Side-chain changes in a nanobody against a DUF1492 domain-containing protein

The target was a DUF1492 domain-containing protein. Its site was mostly helical, with leucines and isoleucines lying among charged and polar side chains.

Target sequence: MTKKELQRIYLLDLRISADIKELEKLNSLKYSIRSPSDFGEKVQSSVRNDNDLIEKIVDLETKINRNISELINLREDYKKKISDVDEEYGILLNLRYIQCLKWHEIAKIMHRSVEMIYKMHGKALNLIKDL

Starting nanobody sequence: AVQLQASGGGFVQPGGSLRLSCAASGFLFSLYAMGWFRQAPGKEREFVSAISPVTGETYYADSVKGRFTISRDNSKNTVYLQMNSLRAEDTATYYCAAKVGVFMLISEDADYWGQGTQVTVSS

Predicted complex (target, then binder):
Amino acid sequence: MTKKELQRIYLLDLRISADIKELEKLNSLKYSIRSPSDFGEKVQSSVRNDNDLIEKIVDLETKINRNISELINLREDYKKKISDVDEEYGILLNLRYIQCLKWHEIAKIMHRSVEMIYKMHGKALNLIKDL
Amino acid sequence: AVQLQASGGGFVQPGGSLRLSCAASGFLFSLYAMGWFRQAPGKEREFVSAISPVTGETYYADSVKGRFTISRDNSKNTVYLQMNSLRAEDTATYYCAAKVGVFMLISEDADYWGQGTQVTVSS
């Protein structure tokens, strides 16, 4: 496995997380009550706006669900591929590429310096490059 | 507004049990990783347990494994920590935390933090 392949999980999680945050924003707009001072718009172009907003929400939920399913599949494939790696290097790869922790967080959990974690990471990548 | 309200702490004798609850509002709870962290006076805050939002996978610090059980109820927007066989070293303020995404919340890189609930284990 290459470093680029390993980063697919992280990049997909970033996409999912951003889309969840956007969904929360759209849901907040859906429940926004027009204040009493907001008479400006008449009527109800909001019937069409509500449908447009609902369509955006449904589309985003569909995208999120699809991407979550893909992420779960990638994680299971990745777990299988690293299961044969020496235990300490396998733990590092799991923390980095499955749990998506930052380097200083990994160093803290493994009781190593960040510099040692970088060296171990290089060795771990070599152990899995043929997979 | 986002809220994480931790409760269920208290005084208990060694070997006793407590159940912590953390009620959440203001975010899509079912899509957030939830975790428990604790901080004793004069110490750094440390990871206790986490539960993923989609798969329900759980993870525990070695010091609590086999004694603590994390669970979540998405219908109540609540995460729980069942603490059994409590020890003096479990004395701490327990914080719940939330992070958006599919991963477990093992580090302190969380989007939201609760105010904490005190657990005191003393004879």

Every structure and outcome here reflects a computed view of the interface, and none was measured at the bench.

At the start, the binder's CDR1 loop lay against target Ile20 and Glu24, CDR2 met target Ile68 and Arg75, and CDR3 reached target residues including Asp13, Ser17, Leu71 and Glu105. Each design was made from the running best, initially this nanobody, and its changes were kept only if it ranked higher.

1. The Phe103Val variant was compared with the running best, and its predicted binding was judged better. In CDR3, phenylalanine had rested against target Leu71 and Arg75, whereas valine lay against target Asp13. A compact hydrophobic group may have fitted this partly charged spot more easily than a ring. The change was carried forward.

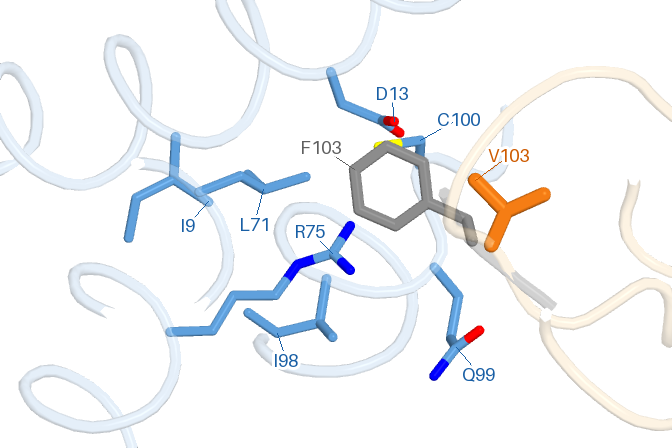
Phe103Val, with the old side chain in gray, the new one in orange and target residues, including Asp13, Leu71 and Arg75, in blue. Dashes in these pictures mark polar contacts in a single prediction; the description keeps to bonds found in a majority of the models.

2. With Thr55Leu, affinity for the target was expected to stay about the same. Both side chains at this CDR2 position touched target Ile72, so the larger, more hydrophobic leucine found no new partner. Threonine stayed.

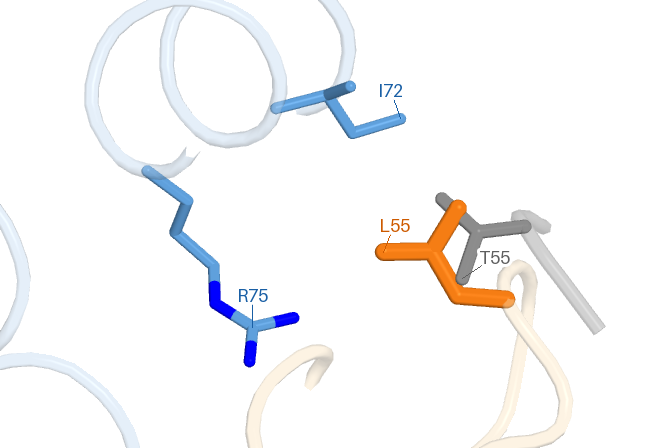
Thr55Leu beside target Ile72 and Arg75.

3. The binder bearing Leu31Val was predicted to engage the target less tightly than the running best did. This CDR1 residue still met target Ile20, but binder Thr55 lost contact with target Ile72. Valine is shorter than leucine, and reaching the same partner may have shifted how the binder sat.

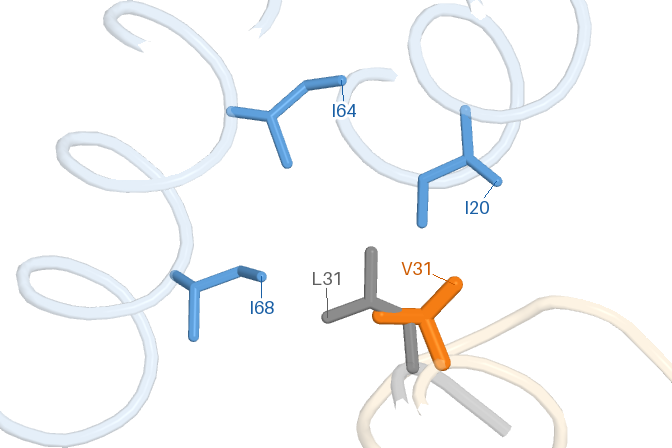
Leu31Val near target Ile20, Ile64 and Ile68.

4. The variant combining Tyr32Asp and Met104Leu was judged far worse than the running best in modelled binding. In CDR1, Tyr32 had hydrogen-bonded to target Lys21 and Glu24, while Met104 in CDR3 had only grazed target Gln99. The variant could not be placed reliably. An aspartate near target Glu24 could be repelled, but neither change was tested alone.

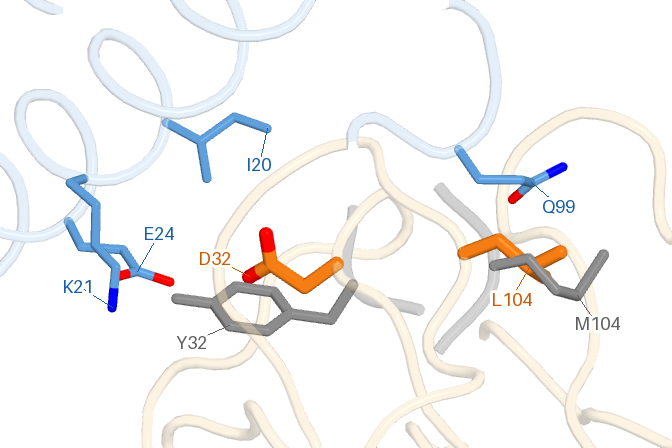
Tyr32Asp and Met104Leu laid onto the earlier design's pose, with target Ile20, Lys21, Glu24 and Gln99.

5. After Val54Arg, predicted affinity fell sharply. Arginine touched target Ile68 just as the CDR2 valine had, so the contacts alone did not explain the drop. A long, charged side chain was plausibly costly to hold against a hydrophobic surface.

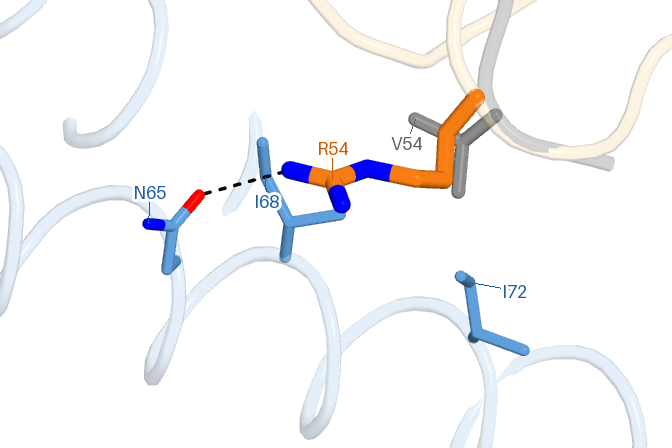
Val54Arg facing target Asn65, Ile68 and Ile72.

6. The binder carrying Val100Ile was expected to hold the target less tightly than the running best did. Both versions of this CDR3 residue sat against target Ser17, Ile20 and Lys21. The extra carbon reached nothing new and may have crowded the helix.

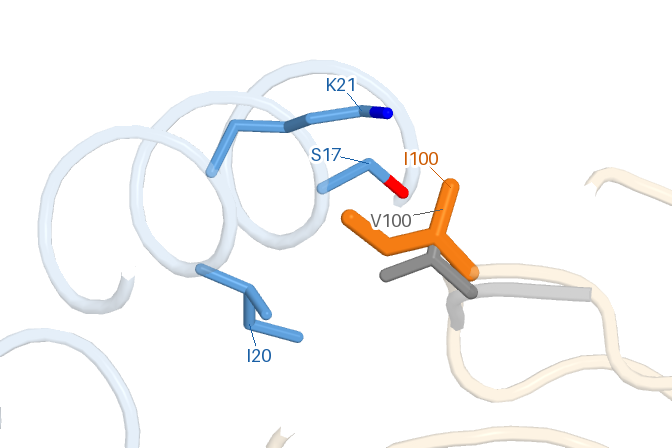
Val100Ile against target Ser17, Ile20 and Lys21.

7. The Ile106Tyr and Tyr112Arg variant was weighed against the running best, and its computed binding was far worse. In CDR3, Ile106 had leaned on target Leu101, and Tyr112 had hydrogen-bonded to target Lys21. No trustworthy arrangement of the new complex emerged. Either added bulk beside the leucine or a positive charge beside the lysine could have been responsible.

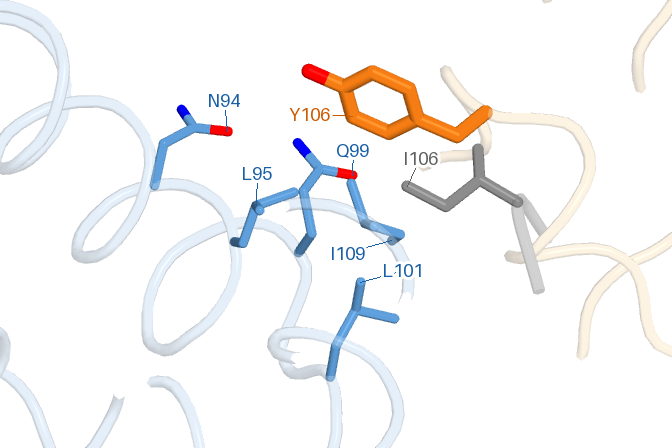
Ile106Tyr among target residues including Leu95, Gln99 and Leu101.

8. With Val100Thr, affinity was predicted to decrease. Threonine kept valine's contacts with target Ser17, Ile20 and Lys21 and added backbone and side-chain hydrogen bonds to that serine, so the contacts did not account for the loss. A new hydrogen bond need not be a net gain, because its partners must first give up bonds to water.

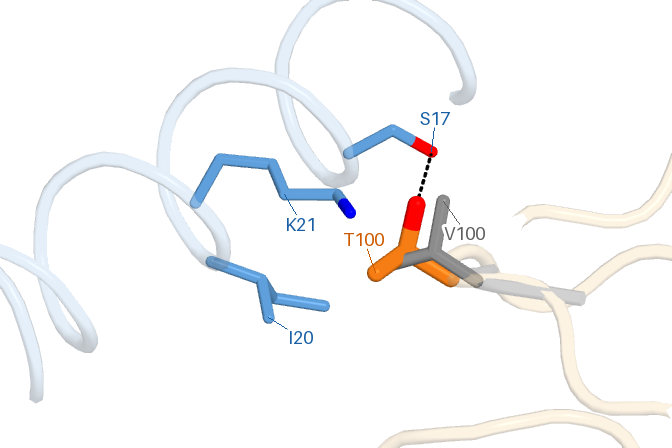
Val100Thr beside target Ser17, Ile20 and Lys21.

9. The binder bearing Leu28Pro was modelled as engaging the target far less tightly than the running best. The CDR1 leucine had lain against target Leu23 and Glu24, with a backbone hydrogen bond to the latter. Proline kept only the packing against Glu24, and binder Thr55 parted from target Ile72. Proline lacks an amide hydrogen and restricts the backbone, either of which may have unsettled the loop.

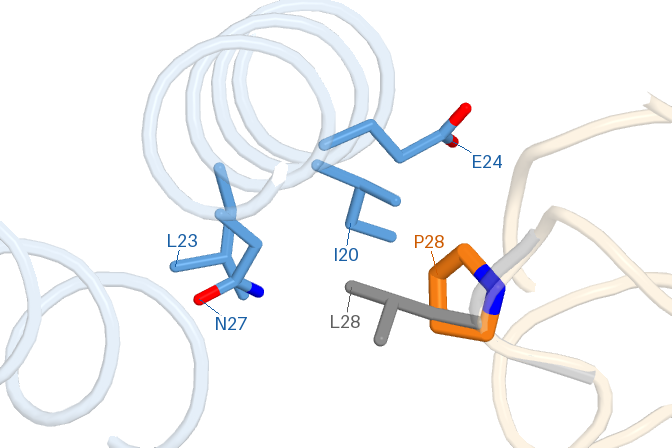
Leu28Pro near target Ile20, Leu23, Glu24 and Asn27.

10. Set against the running best, the Asp109Tyr variant was judged worse in predicted binding. A salt bridge from this CDR3 position to target Lys102 gave way to simple packing. Binder Tyr59 gained a contact with target Gln99, which apparently did not make up for the lost charge pair.

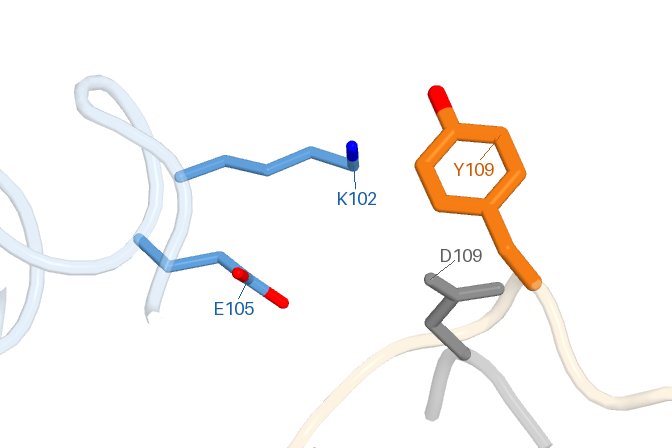
Asp109Tyr with target Lys102 and Glu105.

11. With Val100Ala and Met104Pro together, affinity was expected to increase. Alanine stayed against target Ser17 and Ile20, let go of Lys21 and gained a backbone hydrogen bond to Ser17. Binder position 104 remained peripheral, brushing target Arg75 instead of Gln99. Elsewhere, binder Tyr32 gained contact with target Ile20 and binder Tyr59 hydrogen-bonded to target Arg75, while binder Tyr32 and Tyr112 lost their bonds to target Lys21. A smaller side chain and a stiffer loop may have reseated CDR3, though neither change could be credited alone. Both were carried forward.

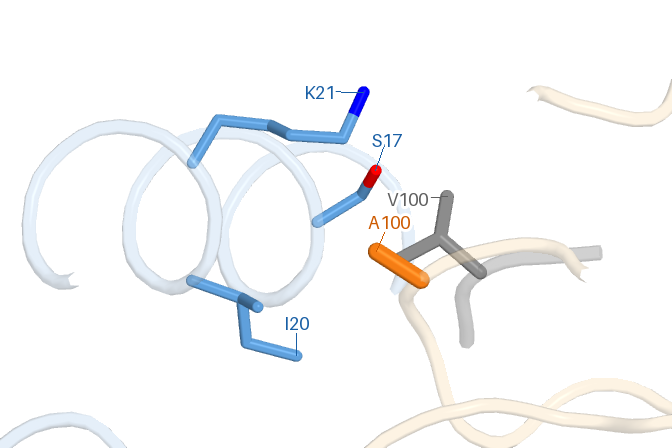
Val100Ala beside target Ser17, Ile20 and Lys21.

12. The binder bearing Val103Phe and Ser107Thr was predicted to grip the target far less tightly than the new running best. Valine had touched target Asp13, Gln99 and Cys100, with a backbone hydrogen bond to Asp13. Phenylalanine additionally reached target Ile9, Leu71 and Arg75 but lost that bond. Further along CDR3, threonine hydrogen-bonded to target Glu105, which serine had only skimmed. Broader contact thus brought no benefit. The first design suggested that the ring was at fault, although threonine may have contributed.

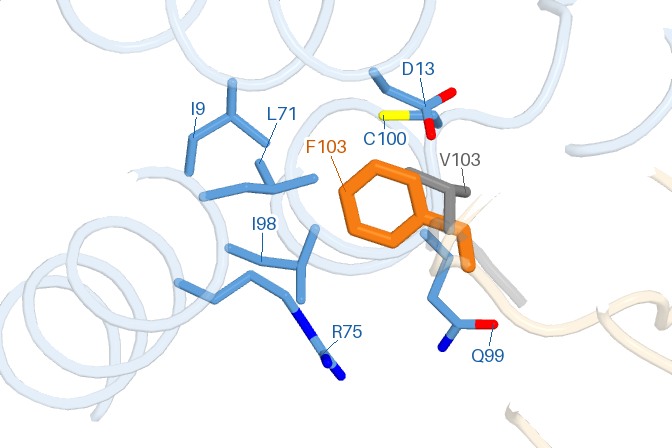
Val103Phe among target residues including Ile9, Asp13, Leu71 and Arg75.

13. The Ala100Ser variant was compared with the running best, and its computed binding was judged about equivalent. Serine preserved alanine's contacts and added a side-chain hydrogen bond to target Ser17, while binder Tyr32 and Tyr112 regained their bonds to target Lys21. Small size seemed to matter more than these additions. Alanine stayed.

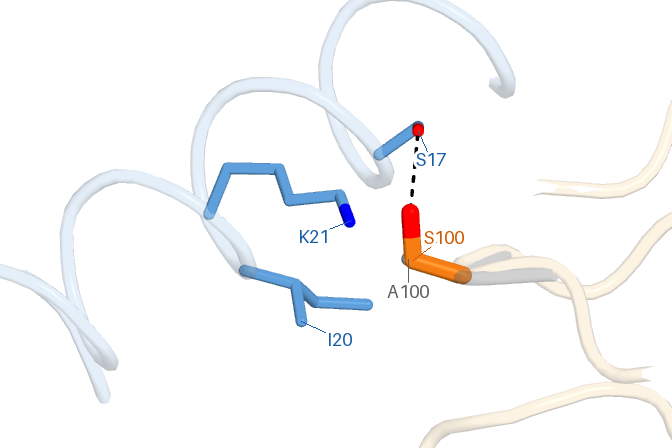
Ala100Ser next to target Ser17, Ile20 and Lys21.

14. After Val103Ser, affinity was predicted to decline. Serine hydrogen-bonded to target Asp13 and Arg75 but gave up valine's packing against target Asp13, Gln99 and Cys100. The backbone bonds from binder positions 102 and 103 to Asp13 also disappeared. Gains elsewhere, including a bond from binder Ser107 to target Glu105, apparently could not replace this snug fit.

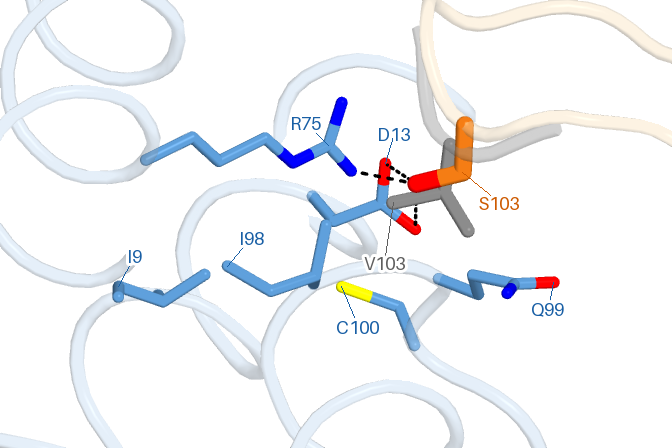
Val103Ser with target residues including Asp13, Arg75, Gln99 and Cys100.

15. The binder carrying Ala100Tyr was expected to engage the target far more weakly than the running best did. Alanine had nestled against target Ser17 and Ile20, whereas the variant had no dependable placement. The ring was probably too large to fit against the helix.

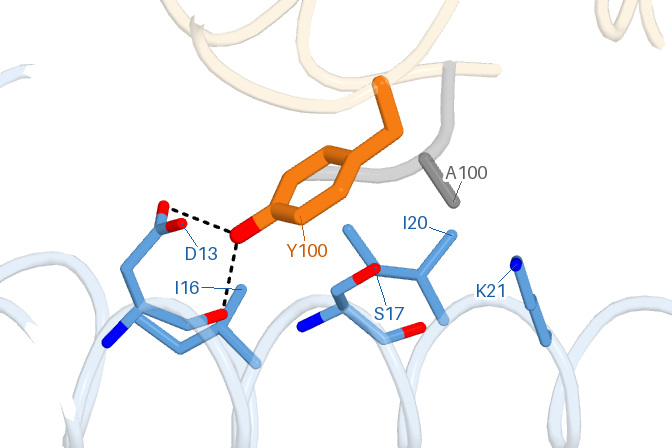
Ala100Tyr near target Asp13, Ile16, Ser17, Ile20 and Lys21.

16. The Tyr32Asp and Glu57Trp variant was judged far worse than the running best in predicted binding. Binder Tyr32 had touched target Ile20 and hydrogen-bonded to target Glu24, while Glu57 in CDR2 had formed a salt bridge with target Lys79. How the variant would sit remained uncertain. Sharing Tyr32Asp with the fourth design made that change a suspect, without isolating it.

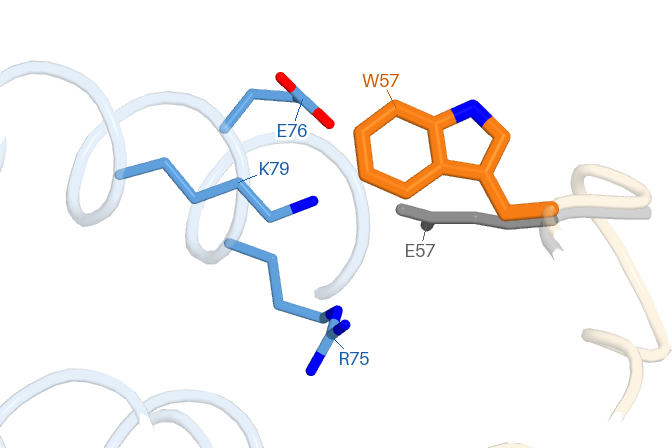
Glu57Trp laid onto the earlier design's pose, with target Arg75, Glu76 and Lys79.

17. With Phe27Tyr and Pro104Gln, affinity was expected to drop steeply. The CDR1 phenylalanine had scarcely reached target Glu24, whereas tyrosine hydrogen-bonded to target Asn27 and Glu61. Glutamine brushed target Gln99 where proline had brushed Arg75. CDR3 gained contacts with target Ile16 and Lys21, but binder Leu28 lost its backbone bond to target Glu24. A displaced CDR1, a more flexible CDR3 or both could have caused the drop.

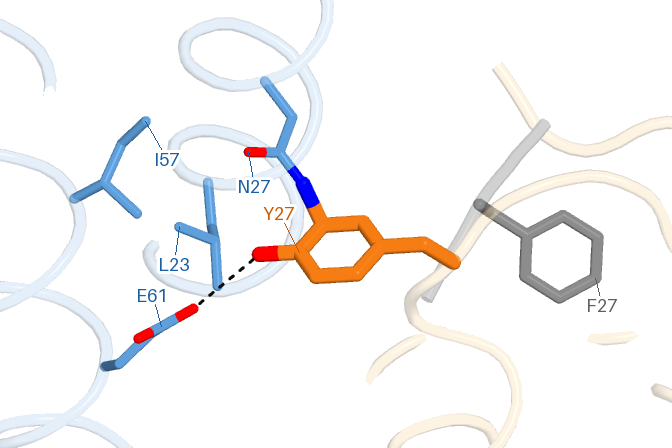
Phe27Tyr, with the old binder laid onto the new pose, near target Leu23, Asn27, Ile57 and Glu61.

The best design overall was the eleventh, carrying Val100Ala, Phe103Val and Met104Pro. It ranked far above the start, and its interface was predicted with confidence.

Final sequence: AVQLQASGGGFVQPGGSLRLSCAASGFLFSLYAMGWFRQAPGKEREFVSAISPVTGETYYADSVKGRFTISRDNSKNTVYLQMNSLRAEDTATYYCAAKAGVVPLISEDADYWGQGTQVTVSS

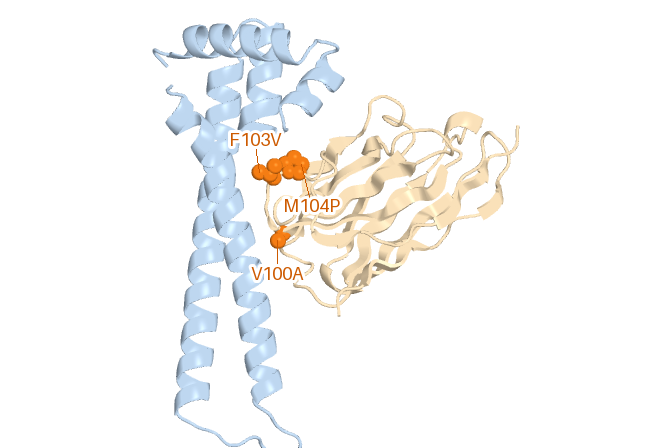
The final complex, with the target in pale blue, the binder in pale orange and the side chains from Val100Ala, Phe103Val and Met104Pro as orange spheres.

In CDR3, the predictions favored compact side chains: alanine or serine at 100 against target Ser17 and Ile20, and valine at 103. The backbones of binder Val102 and Val103 bonded to target Asp13, and Val102 also covered target Ile68 and Leu71. Proline at 104 belonged to this arrangement, though its own contribution was unknown.

Around that core, they favored binder Leu28, Leu31 and probably Tyr32 along target Ile20, Leu23 and Glu24, valine over arginine at 54 near the target's isoleucines, and aspartate over tyrosine at 109. Binder position 55 tolerated threonine or leucine. In the final model, binder Glu44, Glu57 and Asp111 paired with target Lys108, Lys79 and Lys21, respectively.

The predictions argued against bulk at binder positions 100 and 103, serine at 103, proline at 28 and a shorter side chain at 31. They also gave no reason to trade a close fit for extra hydrogen bonds.